The target is a cold-shock domain (CSD) protein from Bacteroidota. The site spans several of its strands and the neighboring loops, and the binder is an antibody Fv.

Target sequence: MIGVITAYNKQRGFGLISQYLVQESIYFDIVDCKAKGLYIGSTVEFDTVINKNGVVAKNIFGVSSLKLKSKKLV

Starting design: VH: QVQLQESGPGLVKPSQTLSLTCSFSGFSLSTAFGEDGWIRQPSGKGLEWLAHIYHDDTKHYNPSLKSRLTISKDTSKNQVSLKITSVTAADTAVYFCAHFQIPPFLSYYWGQGTLVTVSS VL: DIQMTQSTSSLSASVGDRVTITCRASQSVENFLNWYQQKPGKAVKLLIYYASKLESGVPSRFSGSGSGTDYTLTISSLQQEDFATYFCQQFYDYPNTFGQGTKLEIK

Predicted structure:
């Protein structure tokens, strides 16, 4: 699946991925990031897992950082 | 809809332990990604963060109060509790519980507050 | 600890005025910042979350802006019910910390 990181709190160890035309963001733990240098506005590829807490993103890695150079945070 | 309700003793004598409970509805503590905790406000003063429990059960305490604070979670009752030992008049305040919910929108909910007075 | 500073403790304004309240963090809080309204004897009301997002049910005259260390709450046309104390809160790093509040009073 593909989405954009719209929140990333390194200090608290979590982030959110938003997908095109999907209102609800998907939670991820930063330990599930498979690449360094991810930031808010990064396009990422990821898997979804359904657990007791709901849908979570796993195996998160960047698609291309060059596509995001001109984007600003919110 | 998310709702929070504080319950506390109203009046506590100096040197005793203050016990507070927050009851949650509209979500489950056992399944939520977020944090739950306590903030206080002495009369005419600012807000002071006290403690919280993260969804992985990690606890964080205000360093200036850490030795006197104990936060706990009871998921079967959907409650979070705070104890403050060895209270003094400086602990007189309105006590709020709060819920931070990470997905889907980084939402933050507060209770109505409960006044606790420390007096002889 | 991340210190939050609201440089103005009290403002006087009239109904219809545009009001701006500022909050500065001692280090970047990366938009993990909320704005709250508090009236005497009332629950704390969330207005703006994640620096700029309007909470459901909050009037559109409220807006938030800023990034990094500098954040602003704006009320575009002050109403009678907006006279209250306003404070910011960072939730970027532990412990959560609050600005001391800005009291908005009738001129």
């Amino acid at each position: 699946m593909i989405g954009v990181i719209t929140a990333y709190n390194k200090q608290r160890g979590f982030g959110l991925i938003s997908q095109y035309l999907v209102q609800e963001s998907i939670y991820f733990d930063i330990v599930d990031c498979k690449a360094k240098g991810l930031y808010i506005g990064s396009t990422v590829e990821f898997d979804t897992v359904i657990n007791k807490n709901g849908v979570v993103a796993k195996n998160i890695f960047g698609v291309s950082s060059l596509k995001l150079k001109s984007k600003k945070l919110v | 809809q998310v709702q929070l309700q504080e319950s506390g003793p109203g009046l506590v004598k100096p040197s005793q332990t203050l016990s507070l409970t927050c009851s949650f509805s509209g979500f489950s503590l056992s399944t939520a990604f977020g944090e739950d905790g306590w903030i206080r406000q002495p009369s005419g003063k600012g807000l002071e963060w006290l403690a919280h429990i993260y969804h992985d059960d990690t606890k964080h305490y205000n360093p200036s109060l850490k030795s006197r604070l104990t936060i706990s979670k009871d998921t079967s009752k959907n409650q979070v509790s705070l104890k403050i030992t060895s209270v003094t008049a400086a602990d007189t305040a309105v006590y709020f519980c709060a819920h931070f919910q990470i997905p889907p929108f980084l939402s933050y909910y507060w209770g109505q507050g409960t006044l606790v007075t420390v007096s002889s | 600890d991340i210190q939050m500073t609201q440089s103005t403790s009290s403002l006087s304004a009239s109904v219809g005025d545009r009001v701006t309240i500022t909050c500065r963090a001692s280090q970047s809080v990366e938009n993990f910042l909320n704005w709250y309204q508090q009236k005497p004897g009332k629950a704390v009301k969330l207005l703006i979350y994640y620096a700029s997002k309007l909470e459901s049910g909050v009037p559109s005259r409220f807006s938030g802006s800023g990034s990094g260390t500098d954040y602003t709450l704006t009320i575009s046309s002050l109403q009678q019910e907006d006279f209250a104390t306003y404070f910011c809160q960072q939730f970027y790093d532990y412990p959560n910390t609050f600005g001391q509040g800005t009291k908005l009073e009738i001129k």

Every structure and binding effect here is computed, not measured. Binder residues are marked HC (heavy chain) or LC (light chain) and numbered sequentially along each chain; unmarked residues are the target's. Each mutant is built on, and compared with, the best design so far: the template.

## HC I102Y

Q: What does I102Y in CDR-H3 do to binding?

A: It impairs predicted binding. HC Ile102 rests against Phe14 and Tyr27, and with tyrosine there the antibody cannot be placed reliably. The ring may be too bulky for this spot.

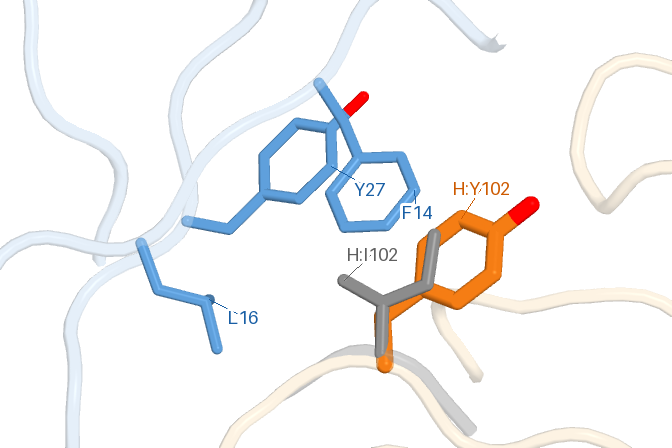
HC I102Y overlaid on the template's pose, with the old side chain gray, the new one orange, and target Phe14, Leu16 and Tyr27 blue. Dashes in these pictures mark polar contacts in a single prediction; the text follows the consensus of the predictions, so the two can differ.

## HC F105K

Q: Would F105K in CDR-H3 be a gain or a loss?

A: A predicted loss. HC Phe105 lies against Gln23 and Glu24. Lysine could in principle pair with the glutamate, but no dependable complex emerges, suggesting that the ring's packing matters more.

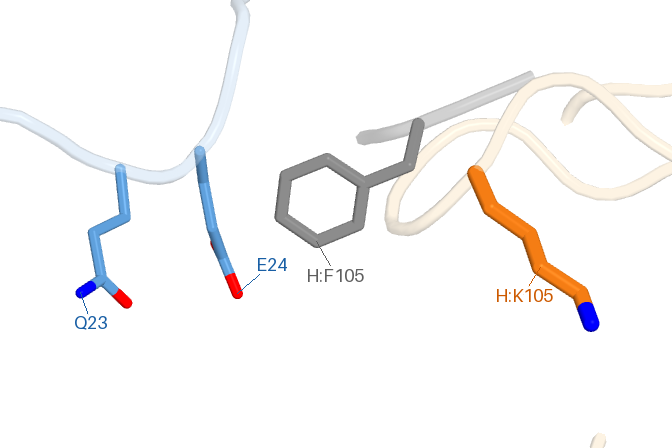
HC F105K overlaid on the template's pose, with Gln23 and Glu24.

## HC P103G

Q: Is P103G in CDR-H3 beneficial, detrimental or neutral?

A: Detrimental, as modelled. HC Pro103 touches Tyr27, while the glycine mutant's placement is uncertain. Glycine removes the side chain and probably loosens the loop.

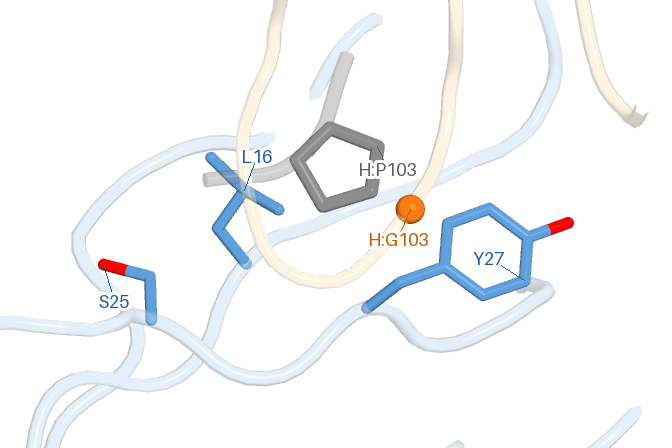
HC P103G with Leu16, Ser25 and Tyr27.

## LC F32K

Q: Does F32K in CDR-L1 compromise recognition?

A: Yes, predicted recognition suffers. LC Phe32 covers Tyr8, Asn9 and Phe14, and lysine leaves no convincing binding mode. A charge likely suits this partly aromatic patch poorly.

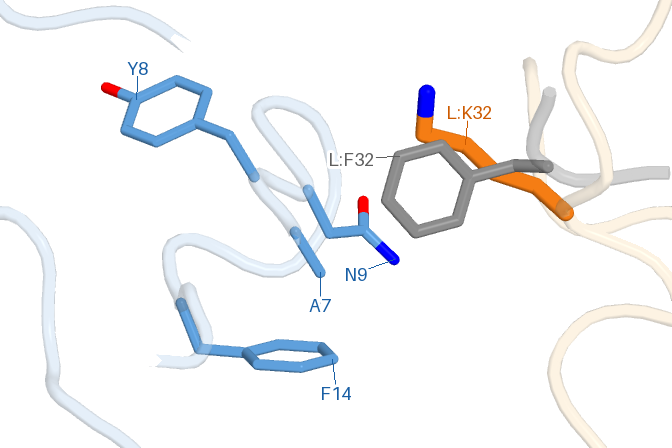
LC F32K with Tyr8, Asn9 and Phe14.

## HC F33Y

Q: If built, would the CDR-H1 mutant F33Y beat the template?

A: Most likely, the prediction says. The ring keeps its contacts with Tyr27, Asn53 and Val56, and the added hydroxyl hydrogen-bonds to Asn51, a plausible source of the gain. This mutant becomes the template.

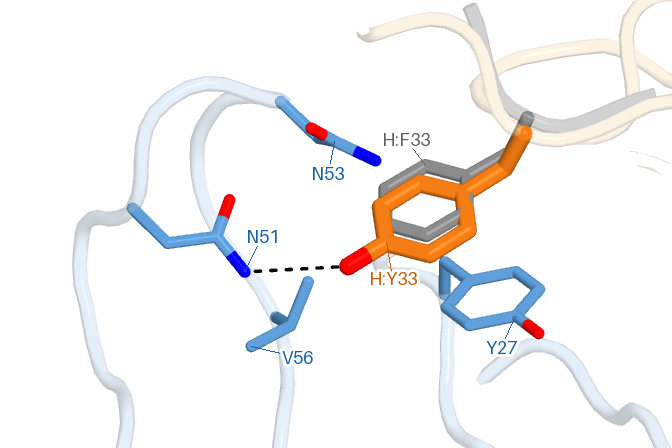
HC F33Y with Tyr27, Asn51, Asn53 and Val56.

## HC Y33N

Q: True or false: Y33N at the same position would favor binding.

A: False; it is predicted to disfavor binding strongly. The complex becomes uncertain. Asparagine can hydrogen-bond, but is probably too short to reach Asn51 or replace the ring against Tyr27, Asn53 and Val56.

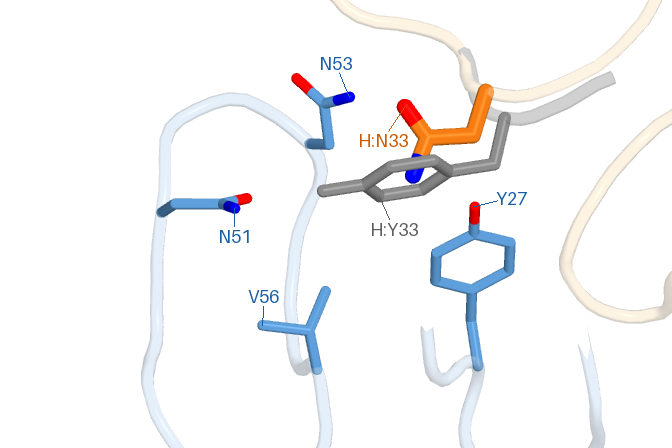
HC Y33N overlaid on the template's pose, with Tyr27, Asn51, Asn53 and Val56.

## HC I102W

Q: How does I102W in CDR-H3 affect binding?

A: It severely impairs modelled binding. In this template HC Ile102 nestles against Phe14, Leu16 and Tyr27. Tryptophan, like tyrosine, yields no trustworthy arrangement, again suggesting limited room.

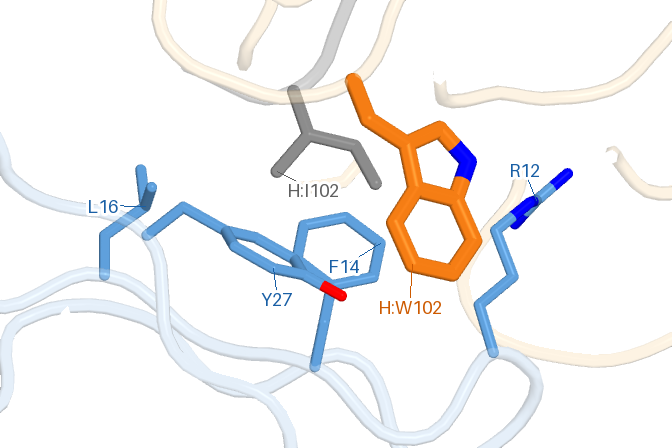
HC I102W with Arg12, Phe14, Leu16 and Tyr27.

## HC P104D

Q: Is P104D in CDR-H3 a gain or a loss?

A: A computed loss. HC Pro104 leans on Glu24 and shares a backbone hydrogen bond with Ser25. Aspartate still bonds to Ser25's backbone, but HC Phe105 leaves Gln23 and Glu24, and HC Ile102 leaves Leu16. Repulsion from Glu24 or a slacker loop could be responsible.

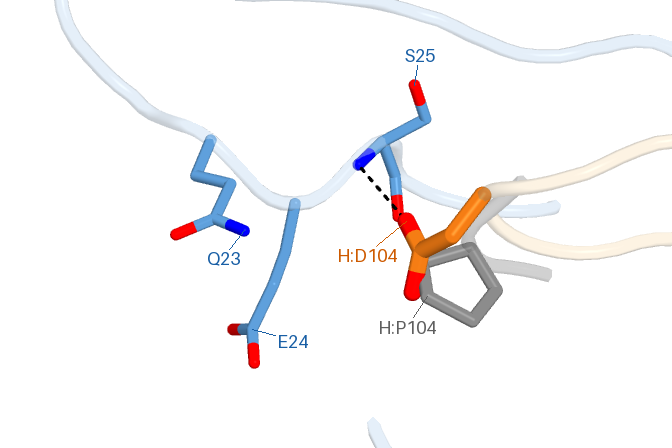
HC P104D with Gln23, Glu24 and Ser25.

## LC Y92S

Q: Which label fits Y92S in CDR-L3: beneficial, detrimental or neutral?

A: Beneficial, by prediction. Serine gives up the tyrosine's packing against Asn9 and Gln11 but keeps the backbone hydrogen bonds to Asn9 and Arg12. The ring seems dispensable, though the contacts don't explain the improvement. The mutation is carried forward.

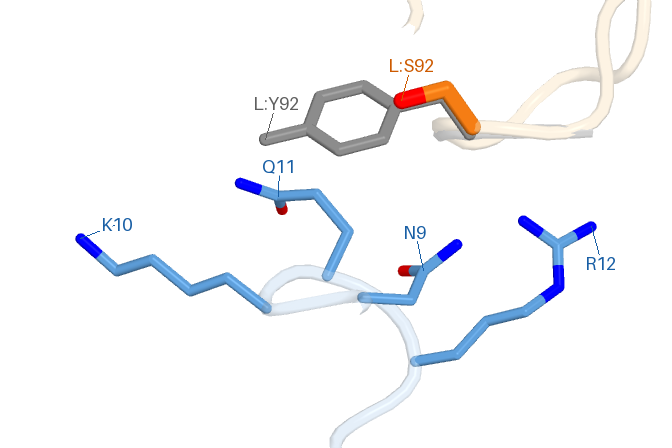
LC Y92S with Asn9, Lys10, Gln11 and Arg12.

## HC P103A

Q: Does P103A in CDR-H3 compromise recognition?

A: No, predicted recognition improves. Alanine touches Tyr27 as proline does, and contacts shift elsewhere. HC Ala32 takes over the backbone bond to Asn53 from HC Thr31, and HC Tyr33 gains packing and a hydrogen bond with Gly54's backbone. HC Thr31 releases Lys52, and HC Tyr54 loses its bond to Arg12.

Alanine may let the antibody settle differently without making the loop as floppy as glycine would. It joins the template.

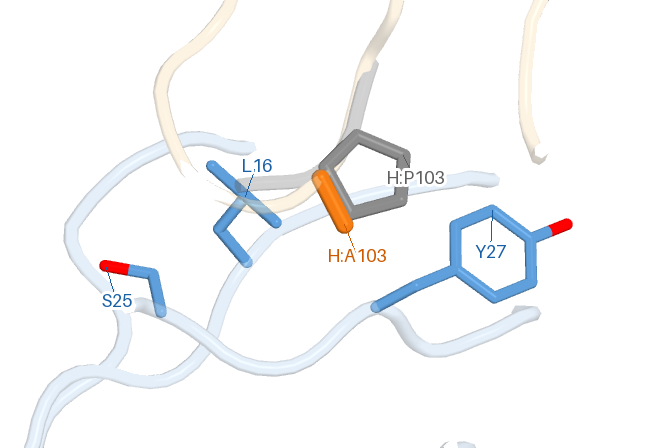
HC P103A with Leu16, Ser25 and Tyr27.

## HC Y33Q

Q: Would an antibody with Y33Q in CDR-H1 outdo the template?

A: Probably not; it is expected to fall short. Glutamine still meets Tyr27 and Asn53 but loses Asn51, Gly54 and Val55, and the backbone bond to Asn53 returns to HC Thr31. A flexible amide apparently cannot match tyrosine's breadth and reach.

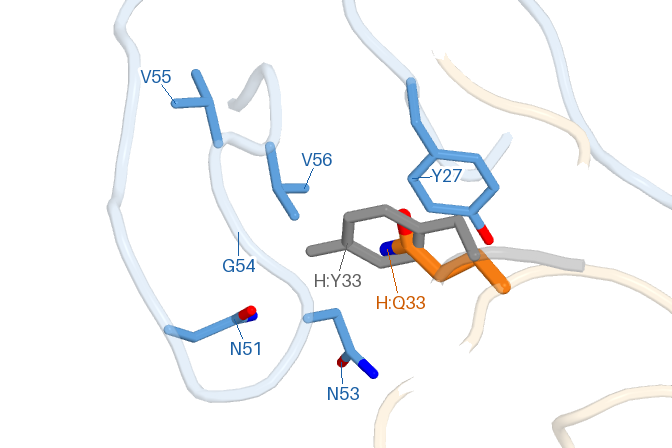
HC Y33Q with Tyr27, Asn51, Asn53, Gly54 and Val55.

## LC Q27S

Q: True or false: Q27S in CDR-L1 would favor binding.

A: False; predicted binding is about the same. LC Gln27 only grazes Gln11, and serine makes no lasting contact, so little seems to be at stake. The template keeps glutamine.

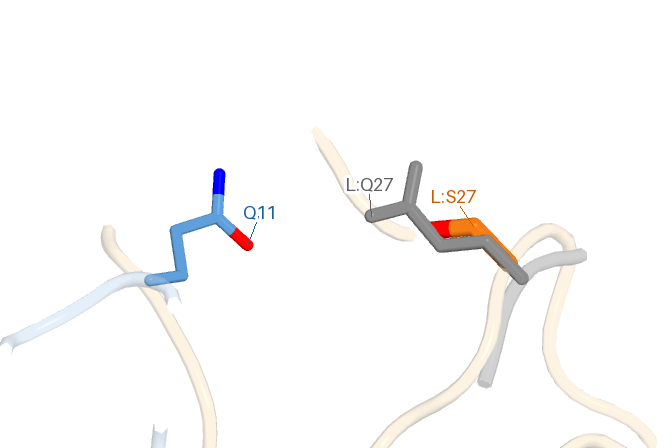
LC Q27S with Gln11.

## LC F91A

Q: What does F91A in CDR-L3 do to binding?

A: It greatly weakens predicted binding. The backbone bond to Arg12 survives and another forms to Asn9, yet HC Tyr33 loses Gly54 and HC Ile102 loses Leu16. New packing by HC Phe100 and HC Leu106 does not compensate. The ring may brace the binding loops from within the antibody.

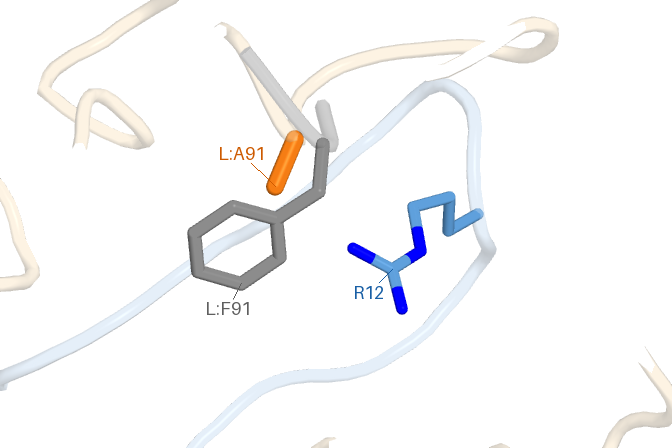
LC F91A with Arg12.

## HC I102M

Q: Would I102M in CDR-H3 be a gain or a loss?

A: A large predicted loss. Methionine retains Phe14 and Tyr27 but misses Leu16, while HC Ala103 slips off Tyr27 and HC Tyr33 off Gly54. Alongside the aromatic mutants, this suggests that isoleucine's compact, branched shape matters beyond its hydrophobicity.

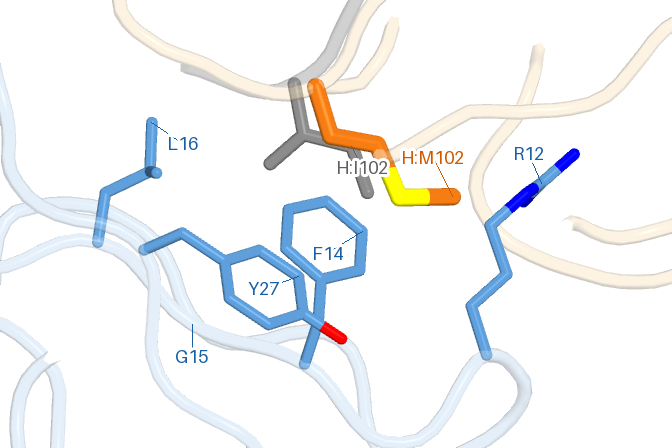
HC I102M with Phe14, Leu16 and Tyr27.

## LC Y50H

Q: Is Y50H in CDR-L2 beneficial, detrimental or neutral?

A: Strongly detrimental, as computed. Both rings touch Ala7, so the local contact doesn't explain it. Farther away, HC Tyr33 loses Gly54, HC Ala103 loses Tyr27 and HC Tyr54 picks up Arg12, hinting that the whole antibody shifts.

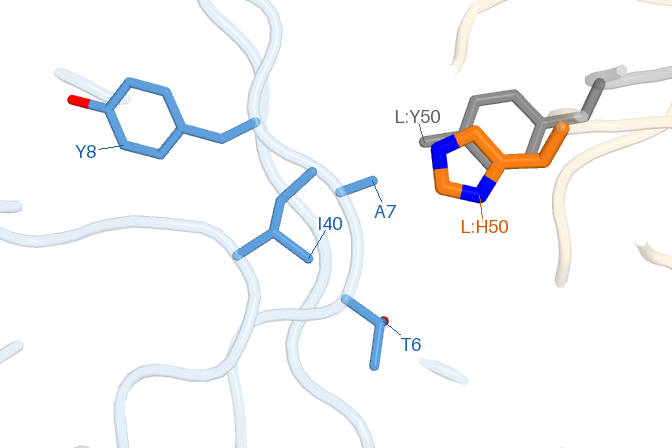
LC Y50H with Thr6, Ala7, Tyr8 and Ile40.

## LC D93H

Q: Does D93H in CDR-L3 compromise recognition?

A: No, modelled recognition is essentially unaffected. Aspartate and histidine both sit against Gln11, so the negative charge seems unimportant. The template keeps aspartate.

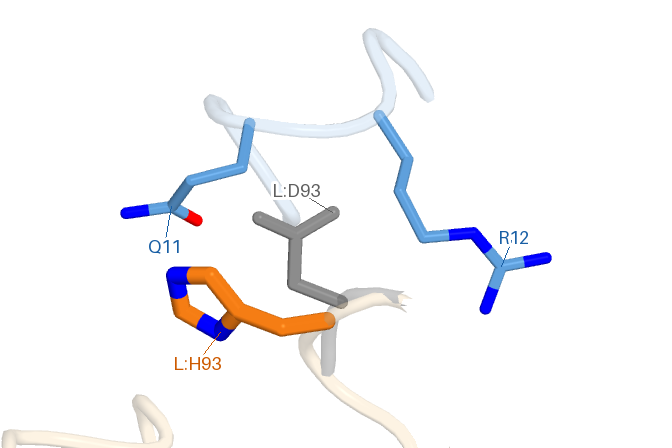
LC D93H with Gln11 and Arg12.

## HC A32P

Q: If built, would the CDR-H1 mutant A32P beat the template?

A: Probably not; it is predicted to fall far short. HC Ala32 hydrogen-bonds to Asn53 through its backbone, whereas proline merely touches that residue. HC Tyr33 also loses Gly54, and HC His55 its bond to Tyr27. Proline's missing amide hydrogen and rigid backbone are likely causes.

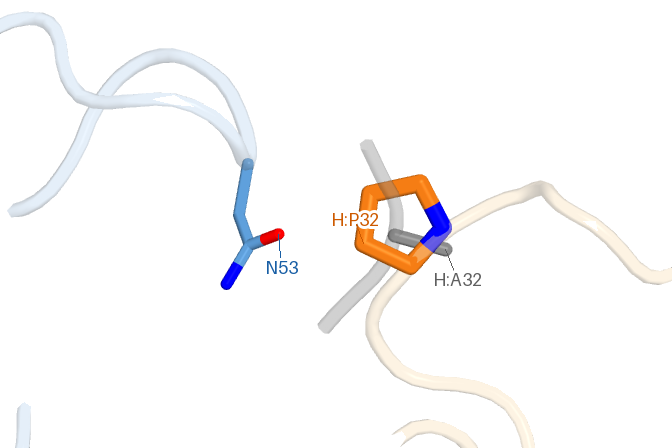
HC A32P with Asn53.

## The resulting design

The best design carries HC F33Y + HC P103A + LC Y92S. It is predicted to bind far better than the start, with a confidently modelled interface.

Final sequence: VH: QVQLQESGPGLVKPSQTLSLTCSFSGFSLSTAYGEDGWIRQPSGKGLEWLAHIYHDDTKHYNPSLKSRLTISKDTSKNQVSLKITSVTAADTAVYFCAHFQIAPFLSYYWGQGTLVTVSS VL: DIQMTQSTSSLSASVGDRVTITCRASQSVENFLNWYQQKPGKAVKLLIYYASKLESGVPSRFSGSGSGTDYTLTISSLQQEDFATYFCQQFSDYPNTFGQGTKLEIK

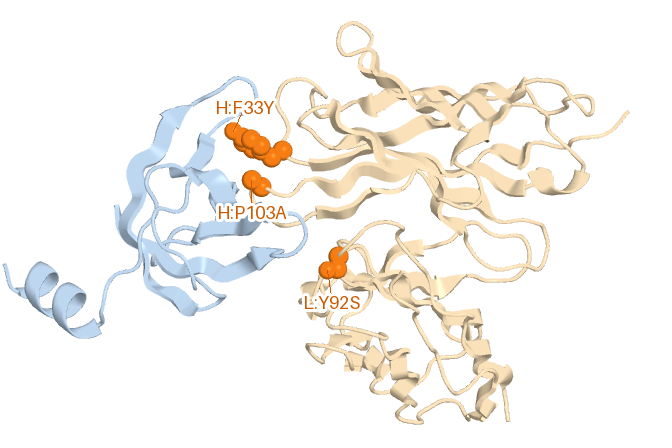
The final complex, with the target pale blue, the binder pale orange, and side chains that differ from the start as orange spheres.

## What this target wants

The predictions favor closely fitted hydrophobic packing on Phe14, Leu16 and Tyr27. HC Ile102 touches all three, flanked by HC Phe100, HC Leu106 and LC Phe32, with a small alanine preferred at HC 103. HC Pro104 and HC Phe105 cover the loop around Glu24.

On one side, they favor tyrosine at HC 33, its ring on Tyr27 and its hydroxyl reaching Asn51 and Gly54, beside a backbone at HC 32 that can bond to Asn53. On the other, Arg12 takes a salt bridge from HC Glu35 and hydrogen bonds from LC Tyr94 and the LC Phe91 backbone. LC Phe91 and LC Tyr50 are worth keeping despite their modest direct contacts. Serine beats tyrosine at LC 92, while LC 27 and LC 93 tolerate the changes tried.

The predictions argue against bulky or flexible replacements at HC 102, glycine at HC 103, proline at HC 32, amides at HC 33, lysine at HC 105 or LC 32, and aspartate at HC 104.